# A 94-residue minibinder on a Bet v I-family protein from Spirodela intermedia

The target is a Bet v I/Major latex protein domain-containing protein from the duckweed Spirodela intermedia, and the sequence used may be one domain of it. The family takes its name from the major birch pollen allergen. Every structure and every binding change described here comes from a computational model scoring predicted interfaces; nothing is measured.

Target sequence: MGKKGKMEVEVEVKSSAERFWSAIAESTELFPKALPQQFKSIRTLEGDGKSPGSLRLIQYAPGTPVVTFTKERIETMDEAGKTVSYSVVGGEMASFYSTFKATLRVAAAKKDDEEEEGALVTWAVEYEEKAPHEALDPALFTHAAAQTFRELDAYLLKN

Starting binder sequence: GVRIRFTDDDGNIVYSADDGEYSPDSDNYLEKKFKELMAQVKHYKRLVKVSPSKEYRRIFRLVKRRARYFIRIVAPKSGLRKRFLKQYRRVLRQ

Backbone model:
Amino acid sequence: MGKKGKMEVEVEVKSSAERFWSAIAESTELFPKALPQQFKSIRTLEGDGKSPGSLRLIQYAPGTPVVTFTKERIETMDEAGKTVSYSVVGGEMASFYSTFKATLRVAAAKKDDEEEEGALVTWAVEYEEKAPHEALDPALFTHAAAQTFRELDAYLLKN
Amino acid sequence: GVRIRFTDDDGNIVYSADDGEYSPDSDNYLEKKFKELMAQVKHYKRLVKVSPSKEYRRIFRLVKRRARYFIRIVAPKSGLRKRFLKQYRRVLRQ
């Protein structure tokens, strides 16, 4: 009997919602170039890599702490709402979770009175563990995700 | 800033972090999760010893890497970090 739970990460970024979302939408090509210390490669295995039903293989760079690779299936894609959801269906995580569904949303955020740009990035996960004793703590993933979003924002601000 | 929230099956917030500040309830959550992680380290350490295989060695390396990440990144308060690191080293020596 595995535990169910939810977790949420919110990251305030300085890039506009449009620019940050564009980077997410192009992550297959962008992330290994922009974040090479985290992503070795991302390849589309099935579909176009963006539409529901697409399957992607993410190979993480050596020394990343949590997993060595994942397979992600795109569940929903809402370009107008800048929201994508996906399930992790392969890699070490599939050994520890019966379900791991993430939703990533980018929304425009007004943080400063005079600043027009900025975004709030929300990464929310619903999960069910296969076995509590063998469970991998999802806190590892939320902190890793937050780091990825902060580093992506830093990249976009320089480029 | 960064805000992290975990919610259990009953809807209770069991962990929260806000730009490096943690709620008091987060210490209980972190200690529980660290205990589970040490059980995994101990389990795979034993499997590698008594039934060696490439797969068990790979998983053992992974759970050790996860333990170090948890200590360094997830539990950043110096008191918890030092205590967790001491416990981790003790598990590895057994």

## The site

The target offers a strand from Lys4 to Glu12, a loop from Pro62 to Thr68, and a helix running from Pro138 past His143 to Arg150, with Leu136 and Asp137 leading into it. Along the strand, charged residues alternate with hydrophobic Met7, Val9 and Val11.

The binder's strand 1 pairs with the target strand, backbone to backbone, through Gly1, Arg3, Arg5 and Thr7. Between them, Val2, Ile4 and Phe6 cover hydrophobic ground. Helix 2 brings Arg66, Tyr69, Phe70 and Val74 to the target's loop and helix, while helix 1 holds Tyr29 and Lys33 near Asp137.

Each mutant is built on the incumbent, the best design so far, and its swaps are kept only if it is predicted to bind better.

## The outer loop and the paired strands

The first mutant carries S51T, in a binder loop. Judged against the incumbent, S51T is predicted to confer no change in binding to the target. Neither Ser51 nor Thr51 makes a lasting contact there, and the two side chains are alike in size and polarity, which probably explains the result. The incumbent stays.

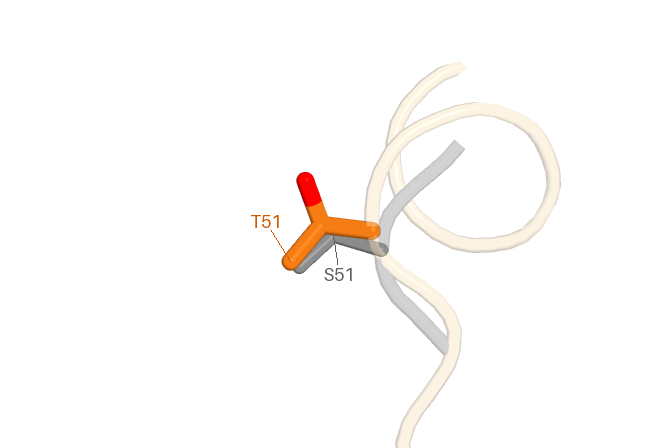
Close-up of S51T, with the old side chain in gray and the new one in orange; target residues would be blue, but none is close enough to be drawn. Only one of the repeated predictions is pictured each time, with dashes for its possible hydrogen bonds; some don't hold up in repeat predictions, and the text doesn't count them.

Change: R3D, on strand 1. Predicted effect on the binder's hold on the target: looser. Arg3 pairs with target Glu10 through its backbone and forms a salt bridge with it through its side chain. With Asp3, the model finds no placement it trusts, so the new contacts can't be read. The likely problem is repulsion between two negative charges, Asp3 and Glu10. The swap is dropped.

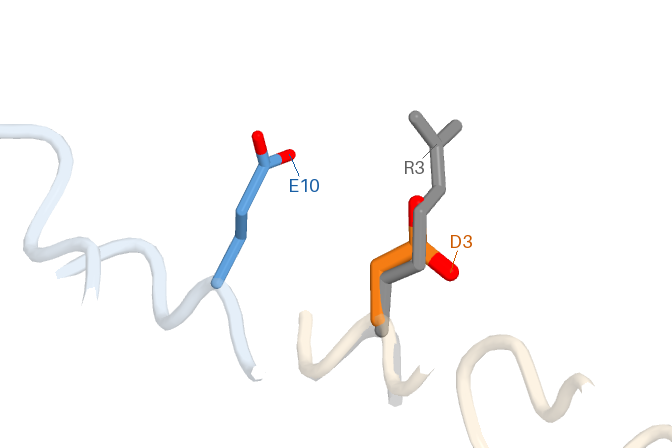
Close-up of R3D beside target Glu10.

G1N, Y15H, R66W and Y69K, made together, on the target: probable impairment, according to the model. In the incumbent, Gly1 bonds to Glu12 through its backbone, Tyr15 hydrogen-bonds to His143, and Arg66 lies against Leu136 and Leu140. Tyr69 covers Pro65, Val66 and Leu140 and bonds to the backbone of Ala144. The mutant has no reliable pose. Lys69 may be a poor fit because it brings charge into a largely hydrophobic patch, but four swaps came together and none can be singled out. The incumbent stays.

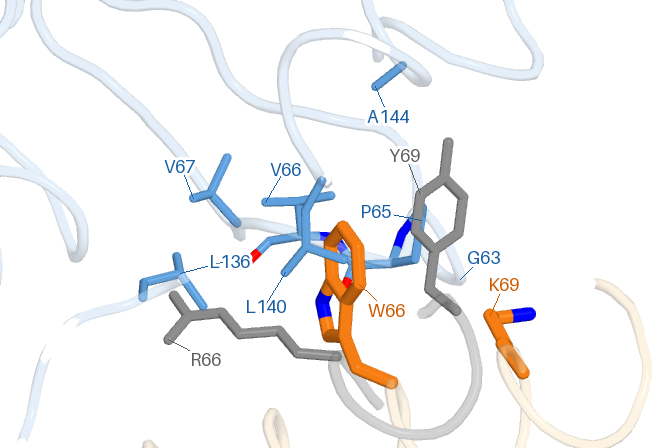
Close-up of R66W and Y69K, laid onto the earlier design's pose, near target Pro65, Val66, Leu136, Leu140 and Ala144.

## The turn and helix 2

Against the target, the form with D9E, Q40V and R65K is predicted to perform on a par with the incumbent. Asp9's side chain bonds to the backbone of target Lys4, which Glu9 merely grazes. Lys65 loses Arg65's bond to the backbone of Thr64, while Val40 gains contact with Leu136. The whole binder also shifts: Tyr29 and Lys33 now bond to Gln147, and Tyr15 lets go of His143. Gains and losses may simply offset each other. None of the three swaps is carried forward.

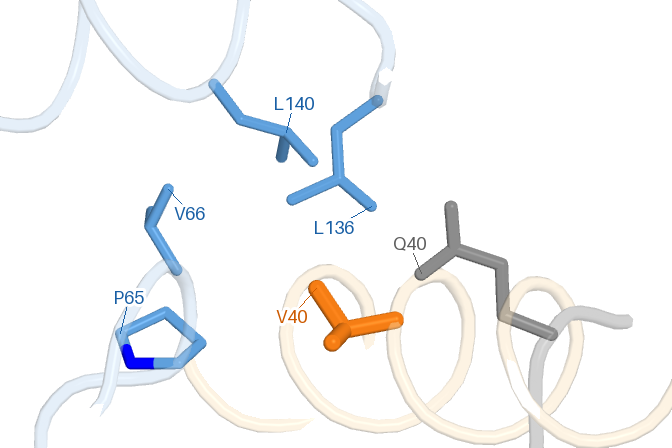
Close-up of Q40V, with the old binder laid onto the new pose, near target Pro65, Val66, Leu136 and Leu140.

Y69I, alone on helix 2, is worth a look, because it is predicted to impair binding to the target. Tyr69 covers Pro65, Val66 and Leu140, and its side chain bonds to the backbone of Ala144. The model gives Ile69 no pose firm enough to read. Isoleucine is hydrophobic too, so the loss probably lies in the missing ring, the missing hydroxyl, or both. Tyr69 stays.

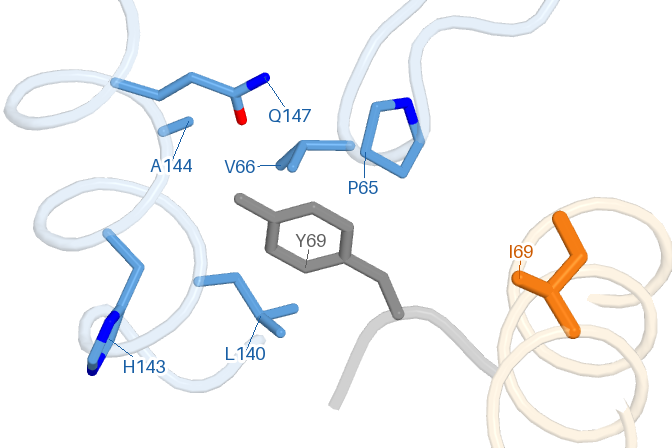
Close-up of Y69I, laid onto the earlier design's pose, near target Pro65, Val66, Leu140, His143, Ala144 and Gln147.

## Strand 2, strand 1 and the target helix

The next mutant has A17Y, on strand 2. Seemingly, the A17Y variant's predicted affinity for the target, compared with that of the incumbent, is far higher. Ala17 has no lasting contact with the target; Tyr17 lies against His143. Val2 also reaches Ala146, and Asp9 pairs with Lys4 through its backbone, while Ile73 loses His143 and Tyr69 loses Val66. The likely gain is size: a large aromatic side chain covers a histidine that alanine leaves bare. This mutant becomes the incumbent.

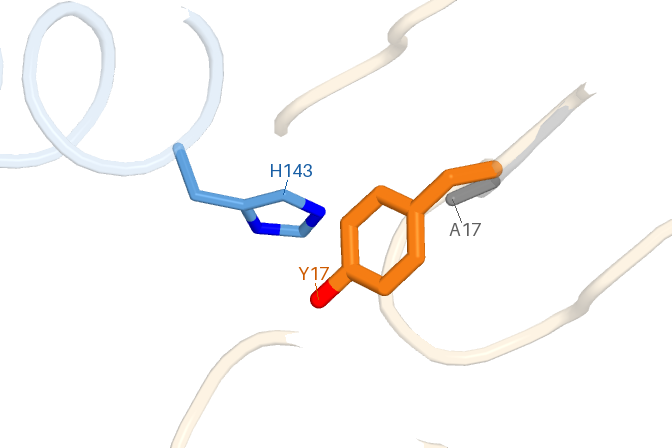
Close-up of A17Y beside target His143.

Judged against the new incumbent, F6I, T7Y and F70Y together are predicted to confer improved binding to the target. Ile6 keeps Pro138 and Ala139 but gives up Phe6's contacts with Met7 and Thr142. Tyr7 keeps the backbone pairing with Lys6, and its side chain adds contact with Lys6 and Glu8 and a hydrogen bond to Glu8. Tyr70 keeps Leu140 and gains a hydrogen bond to Asp137. Elsewhere, Arg66 forms a salt bridge with Glu92, while Arg5 loses one with Glu8. The two added hydroxyls, each bonded to an acidic residue, probably help, though the swaps weren't separated. All three are carried forward.

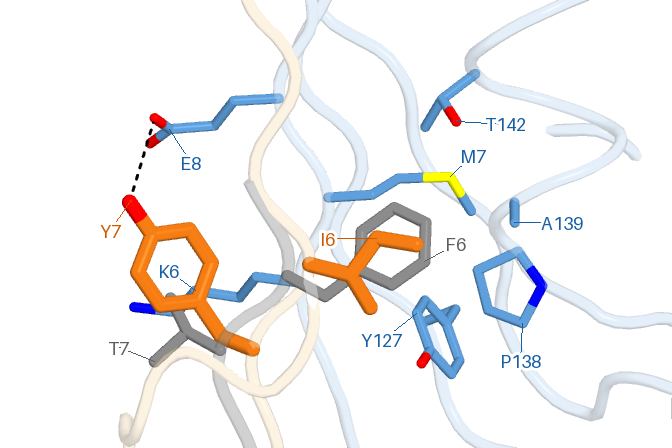
Close-up of F6I and T7Y near target Lys6, Met7, Glu8, Pro138, Ala139 and Thr142.

Change: R3L. Predicted effect on the binder's hold on the target: neither tighter nor looser. Leu3 keeps the backbone pairing with Glu10 and still rests against it, but the salt bridge is gone. Tyr69 trades Leu140 for Ala144. A neutral side chain at least doesn't repel Glu10, which may be why the loss costs so little. The incumbent keeps Arg3.

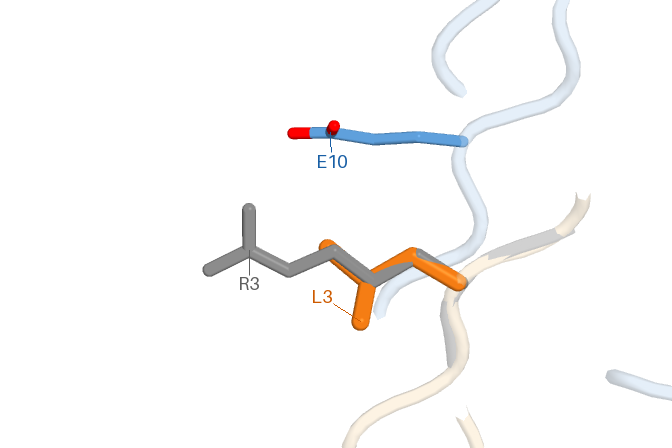
Close-up of R3L beside target Glu10.

I4L, I6L, D8N and L62V on the target: probable impairment, again by prediction. Leu4 holds the same three residues as Ile4, namely Val9, Thr142 and His143. Leu6 keeps Pro138 and Ala139 and adds Met7. Asn8, like Asp8, only skims Lys4. Val62 loses the light touch that Leu62 has on Thr64, Pro65, Val66 and Glu92, and Ile73 drops His143. The shorter Val62 may cost something, but these contacts explain little of the decline. The incumbent stays.

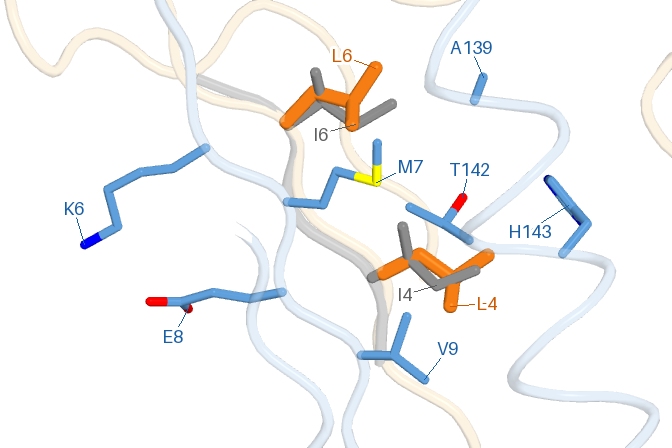
Close-up of I4L and I6L near target Met7, Val9, Ala139, Thr142 and His143.

## The helices around Asp137

Against the target, the form with Y29W, L62F and Y70P is predicted to perform far worse than the incumbent. Trp29 loses Tyr29's hydrogen bond to Asp137, though it touches Asp137, Pro138 and Ala139. Phe62 gains Val67, Glu92, Phe96 and Leu136. Pro70 keeps Leu140 but loses Asp137, and Tyr7 no longer bonds to Glu8. Proline fits poorly inside a helix, so Y70P is a natural suspect, but the three swaps can't be told apart. None is kept.

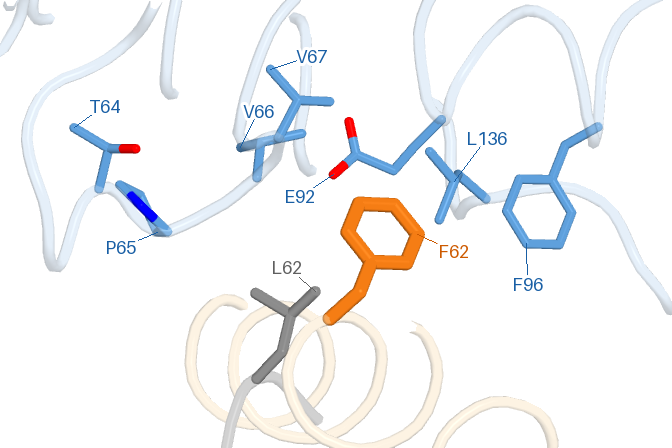
Close-up of L62F near target Pro65, Val66, Val67, Glu92, Phe96 and Leu136.

Y29F on its own is worth a look, because it is predicted not to move binding to the target. Tyr29 hydrogen-bonds to Asp137 and rests against it; Phe29 only skims Asp137, Pro138 and Ala139. The hydroxyl therefore seems to contribute little here. The incumbent keeps Tyr29.

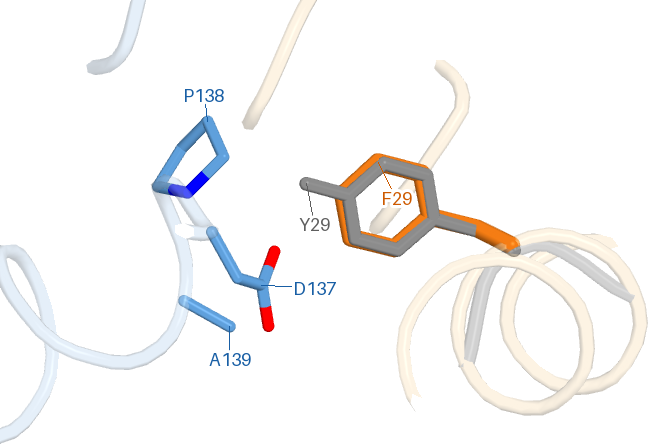
Close-up of Y29F near target Asp137, Pro138 and Ala139.

The next mutant combines D9E, K33H, H43R and Y69F. Seemingly, its predicted affinity for the target, compared with that of the incumbent, is higher. Glu9 keeps contact with Lys3 but loses its bonds to Lys4. His33 still meets Asp137, without Lys33's positive charge close to Lys3. Position 43 touches nothing before or after. Phe69 keeps Pro65, Leu140 and His143 and now rests against Ala144, though it loses Tyr69's bonds to the Ala144 backbone and to Gln147. Easing the like charges at Lys3 may help, but no single swap can claim the gain. All four are carried forward.

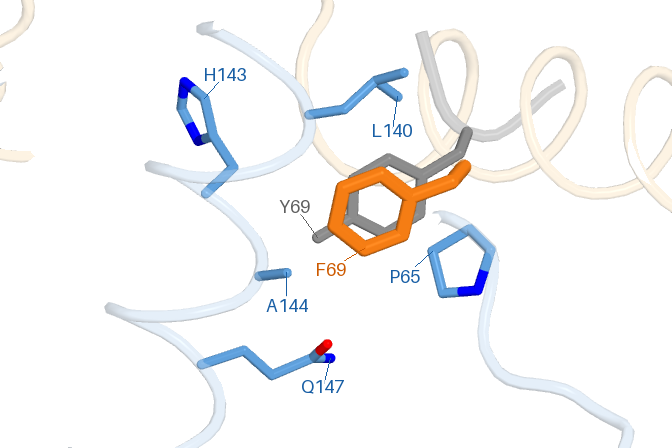
Close-up of Y69F near target Pro65, Leu140, His143, Ala144 and Gln147.

## Across the turn, strands and helices

Judged against this incumbent, E9W, Y17T, R65D and V74E together are predicted to confer severely diminished binding to the target. Before the swaps, Glu9 meets Lys3, Tyr17 and Val74 both meet His143, and Arg65 lies on Pro62 and bonds to its backbone. Afterwards, the model offers no dependable pose. Thr17 is probably too small to cover His143 as Tyr17 does, though any of the four could be at fault. The incumbent stays.

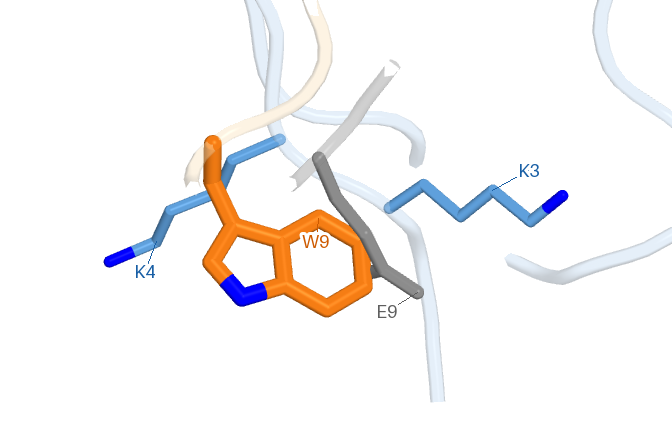
Close-up of E9W near target Lys3 and Lys4.

Change: Y29R, P52G and R83E. Predicted effect on the binder's hold on the target: much looser. Arg29 loses Asp137 entirely, and so does His33. Positions 52 and 83 have no lasting target contact before or after. Tyr7 loses its bond to Glu8, while Ile6 gains Met7 and Thr142. Arginine lacks the aromatic ring that tyrosine offers at position 29, which may matter, but the contacts can't rule out effects from the two distant swaps. None is kept.

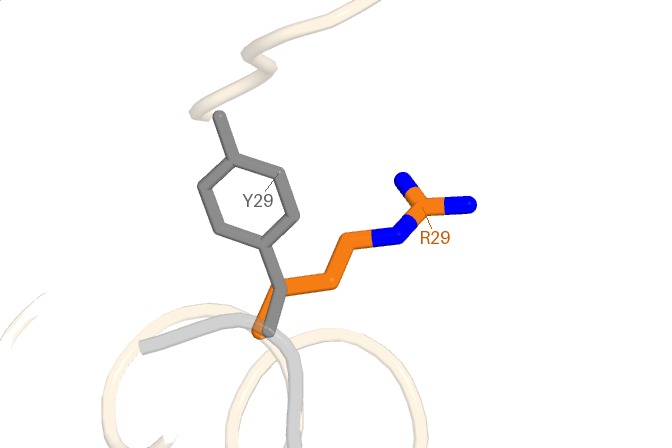
Close-up of Y29R, with the old binder laid onto the new pose; no target residue is close enough to be drawn.

D8S, Y29F, F69R and Y70F on the target: probable impairment, and a large one by prediction. Arg69 abandons Pro65, Leu140, His143 and Ala144 and only grazes His133 and Glu134. Phe70 keeps Leu140 but loses Asp137. Phe29 turns to Leu140 and His143, and Ser8 still skims Lys4. The binder shifts, and Tyr7 loses its bond to Glu8. A charged side chain probably suits the hydrophobic surroundings of position 69 badly, though the swaps remain entangled. The incumbent stays.

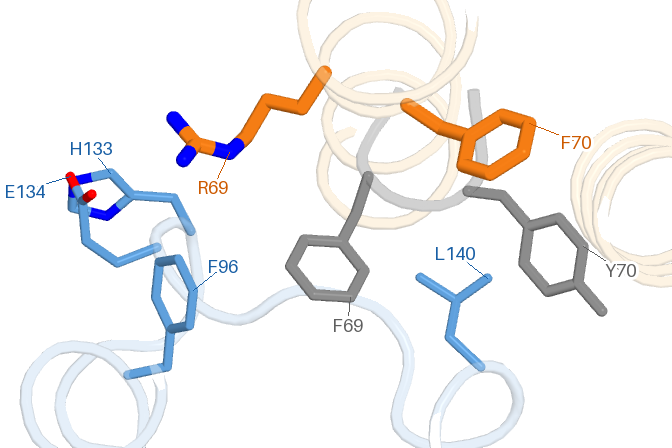
Close-up of F69R and Y70F, with the old binder laid onto the new pose, near target Phe96, His133, Glu134 and Leu140.

Against the target, the I13V form is predicted to perform on a par with the incumbent. Position 13 sits in a loop with no lasting target contact before or after, and the swap only trims a hydrophobic side chain slightly, so little change is unsurprising. Ile13 stays.

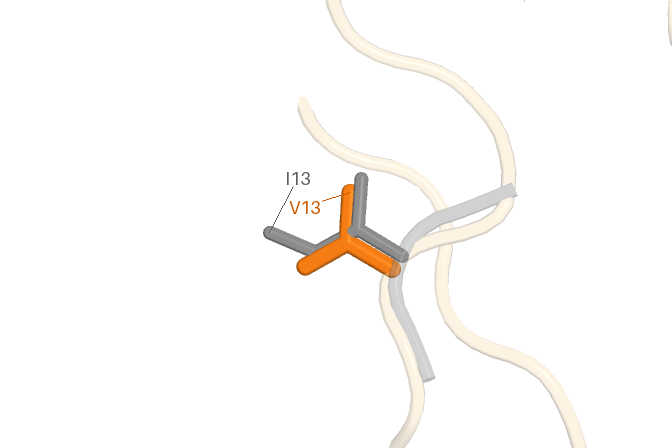
Close-up of I13V; no target residue is close enough to be drawn.

The mutant with G1L, I4K, I6V and R58V is worth a look, because it is predicted to impair binding to the target badly. Leu1 keeps one of Gly1's two backbone bonds to Glu12. Lys4 holds Thr142 and His143 but loses Val9. Val6 keeps Pro138 and loses Ala139, and Val58 gives up a glancing touch on Thr68. Placing a charge where Ile4 met Val9 is a likely cost, but it can't be isolated. None is kept.

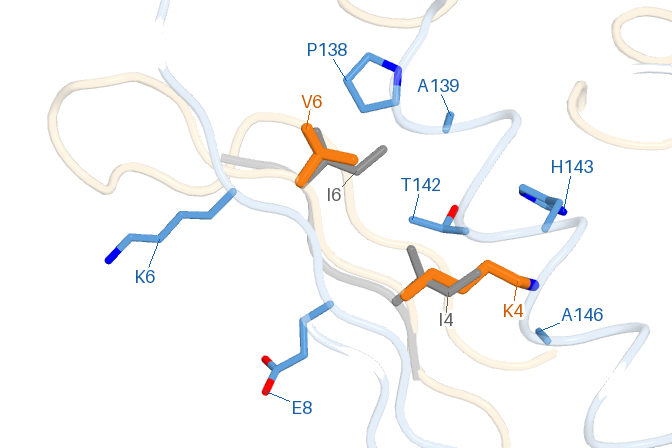
Close-up of I4K and I6V near target Pro138, Ala139, Thr142 and His143.

The next mutant has R5S, D8K and R66K. Seemingly, its predicted affinity for the target, compared with that of the incumbent, is far lower. Ser5 keeps the backbone pairing with Glu8, and Lys8 still only skims Lys4. Lys66 keeps Leu140 and bonds to the backbone of Ala135, but it loses Arg66's salt bridge with Glu92, its bonds to the backbones of Pro65 and Val66, and its contact with Leu136. That broad loss may weigh most, though the swaps came together. The incumbent stays.

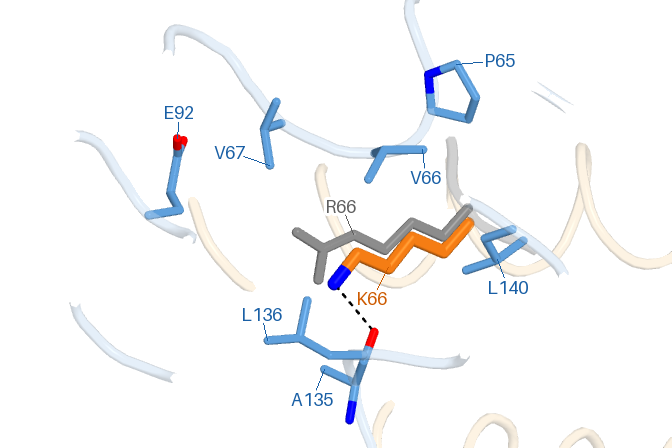
Close-up of R66K near target Pro65, Val66, Glu92, Ala135, Leu136 and Leu140.

## The best design

The best design overall is the mutant that added D9E, K33H, H43R and Y69F to the earlier A17Y, F6I, T7Y and F70Y. It is predicted to bind far better than the start.

Final binder sequence: GVRIRIYDEDGNIVYSYDDGEYSPDSDNYLEKHFKELMAQVKRYKRLVKVSPSKEYRRIFRLVKRRARFYIRIVAPKSGLRKRFLKQYRRVLRQ

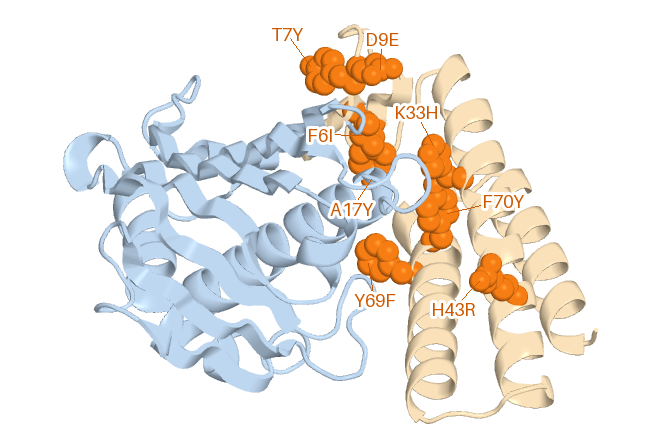
The whole final complex, with the target in pale blue, the binder in pale orange, and the side chains that differ from the start shown as orange spheres.

## What this target wants from a binder

The predictions favor a first strand that pairs with the target's Lys6 to Glu12. At position 3, arginine and leucine score alike, while aspartate beside Glu10 is to be avoided. Hydrophobic side chains at positions 4 and 6 suit the target's Val9, Pro138 and Ala139, though the alternatives there were tried only in groups.

The clearest single lesson is tyrosine at position 17, covering His143. Position 69 favors an aromatic ring: isoleucine alone is predicted to be worse, phenylalanine sits in an improved group, and lysine and arginine appear only in weaker ones. Position 29 accepts tyrosine or phenylalanine.

With less certainty, because the swaps came in groups, the predictions favor tyrosine at positions 7 and 70, near Glu8 and Asp137, arginine at 66 for Glu92, and histidine rather than lysine at 33, close to Lys3. Proline in helix 2 and charge in its hydrophobic contacts are best avoided. Loop positions 13 and 51 tolerate conservative swaps but offer little to gain.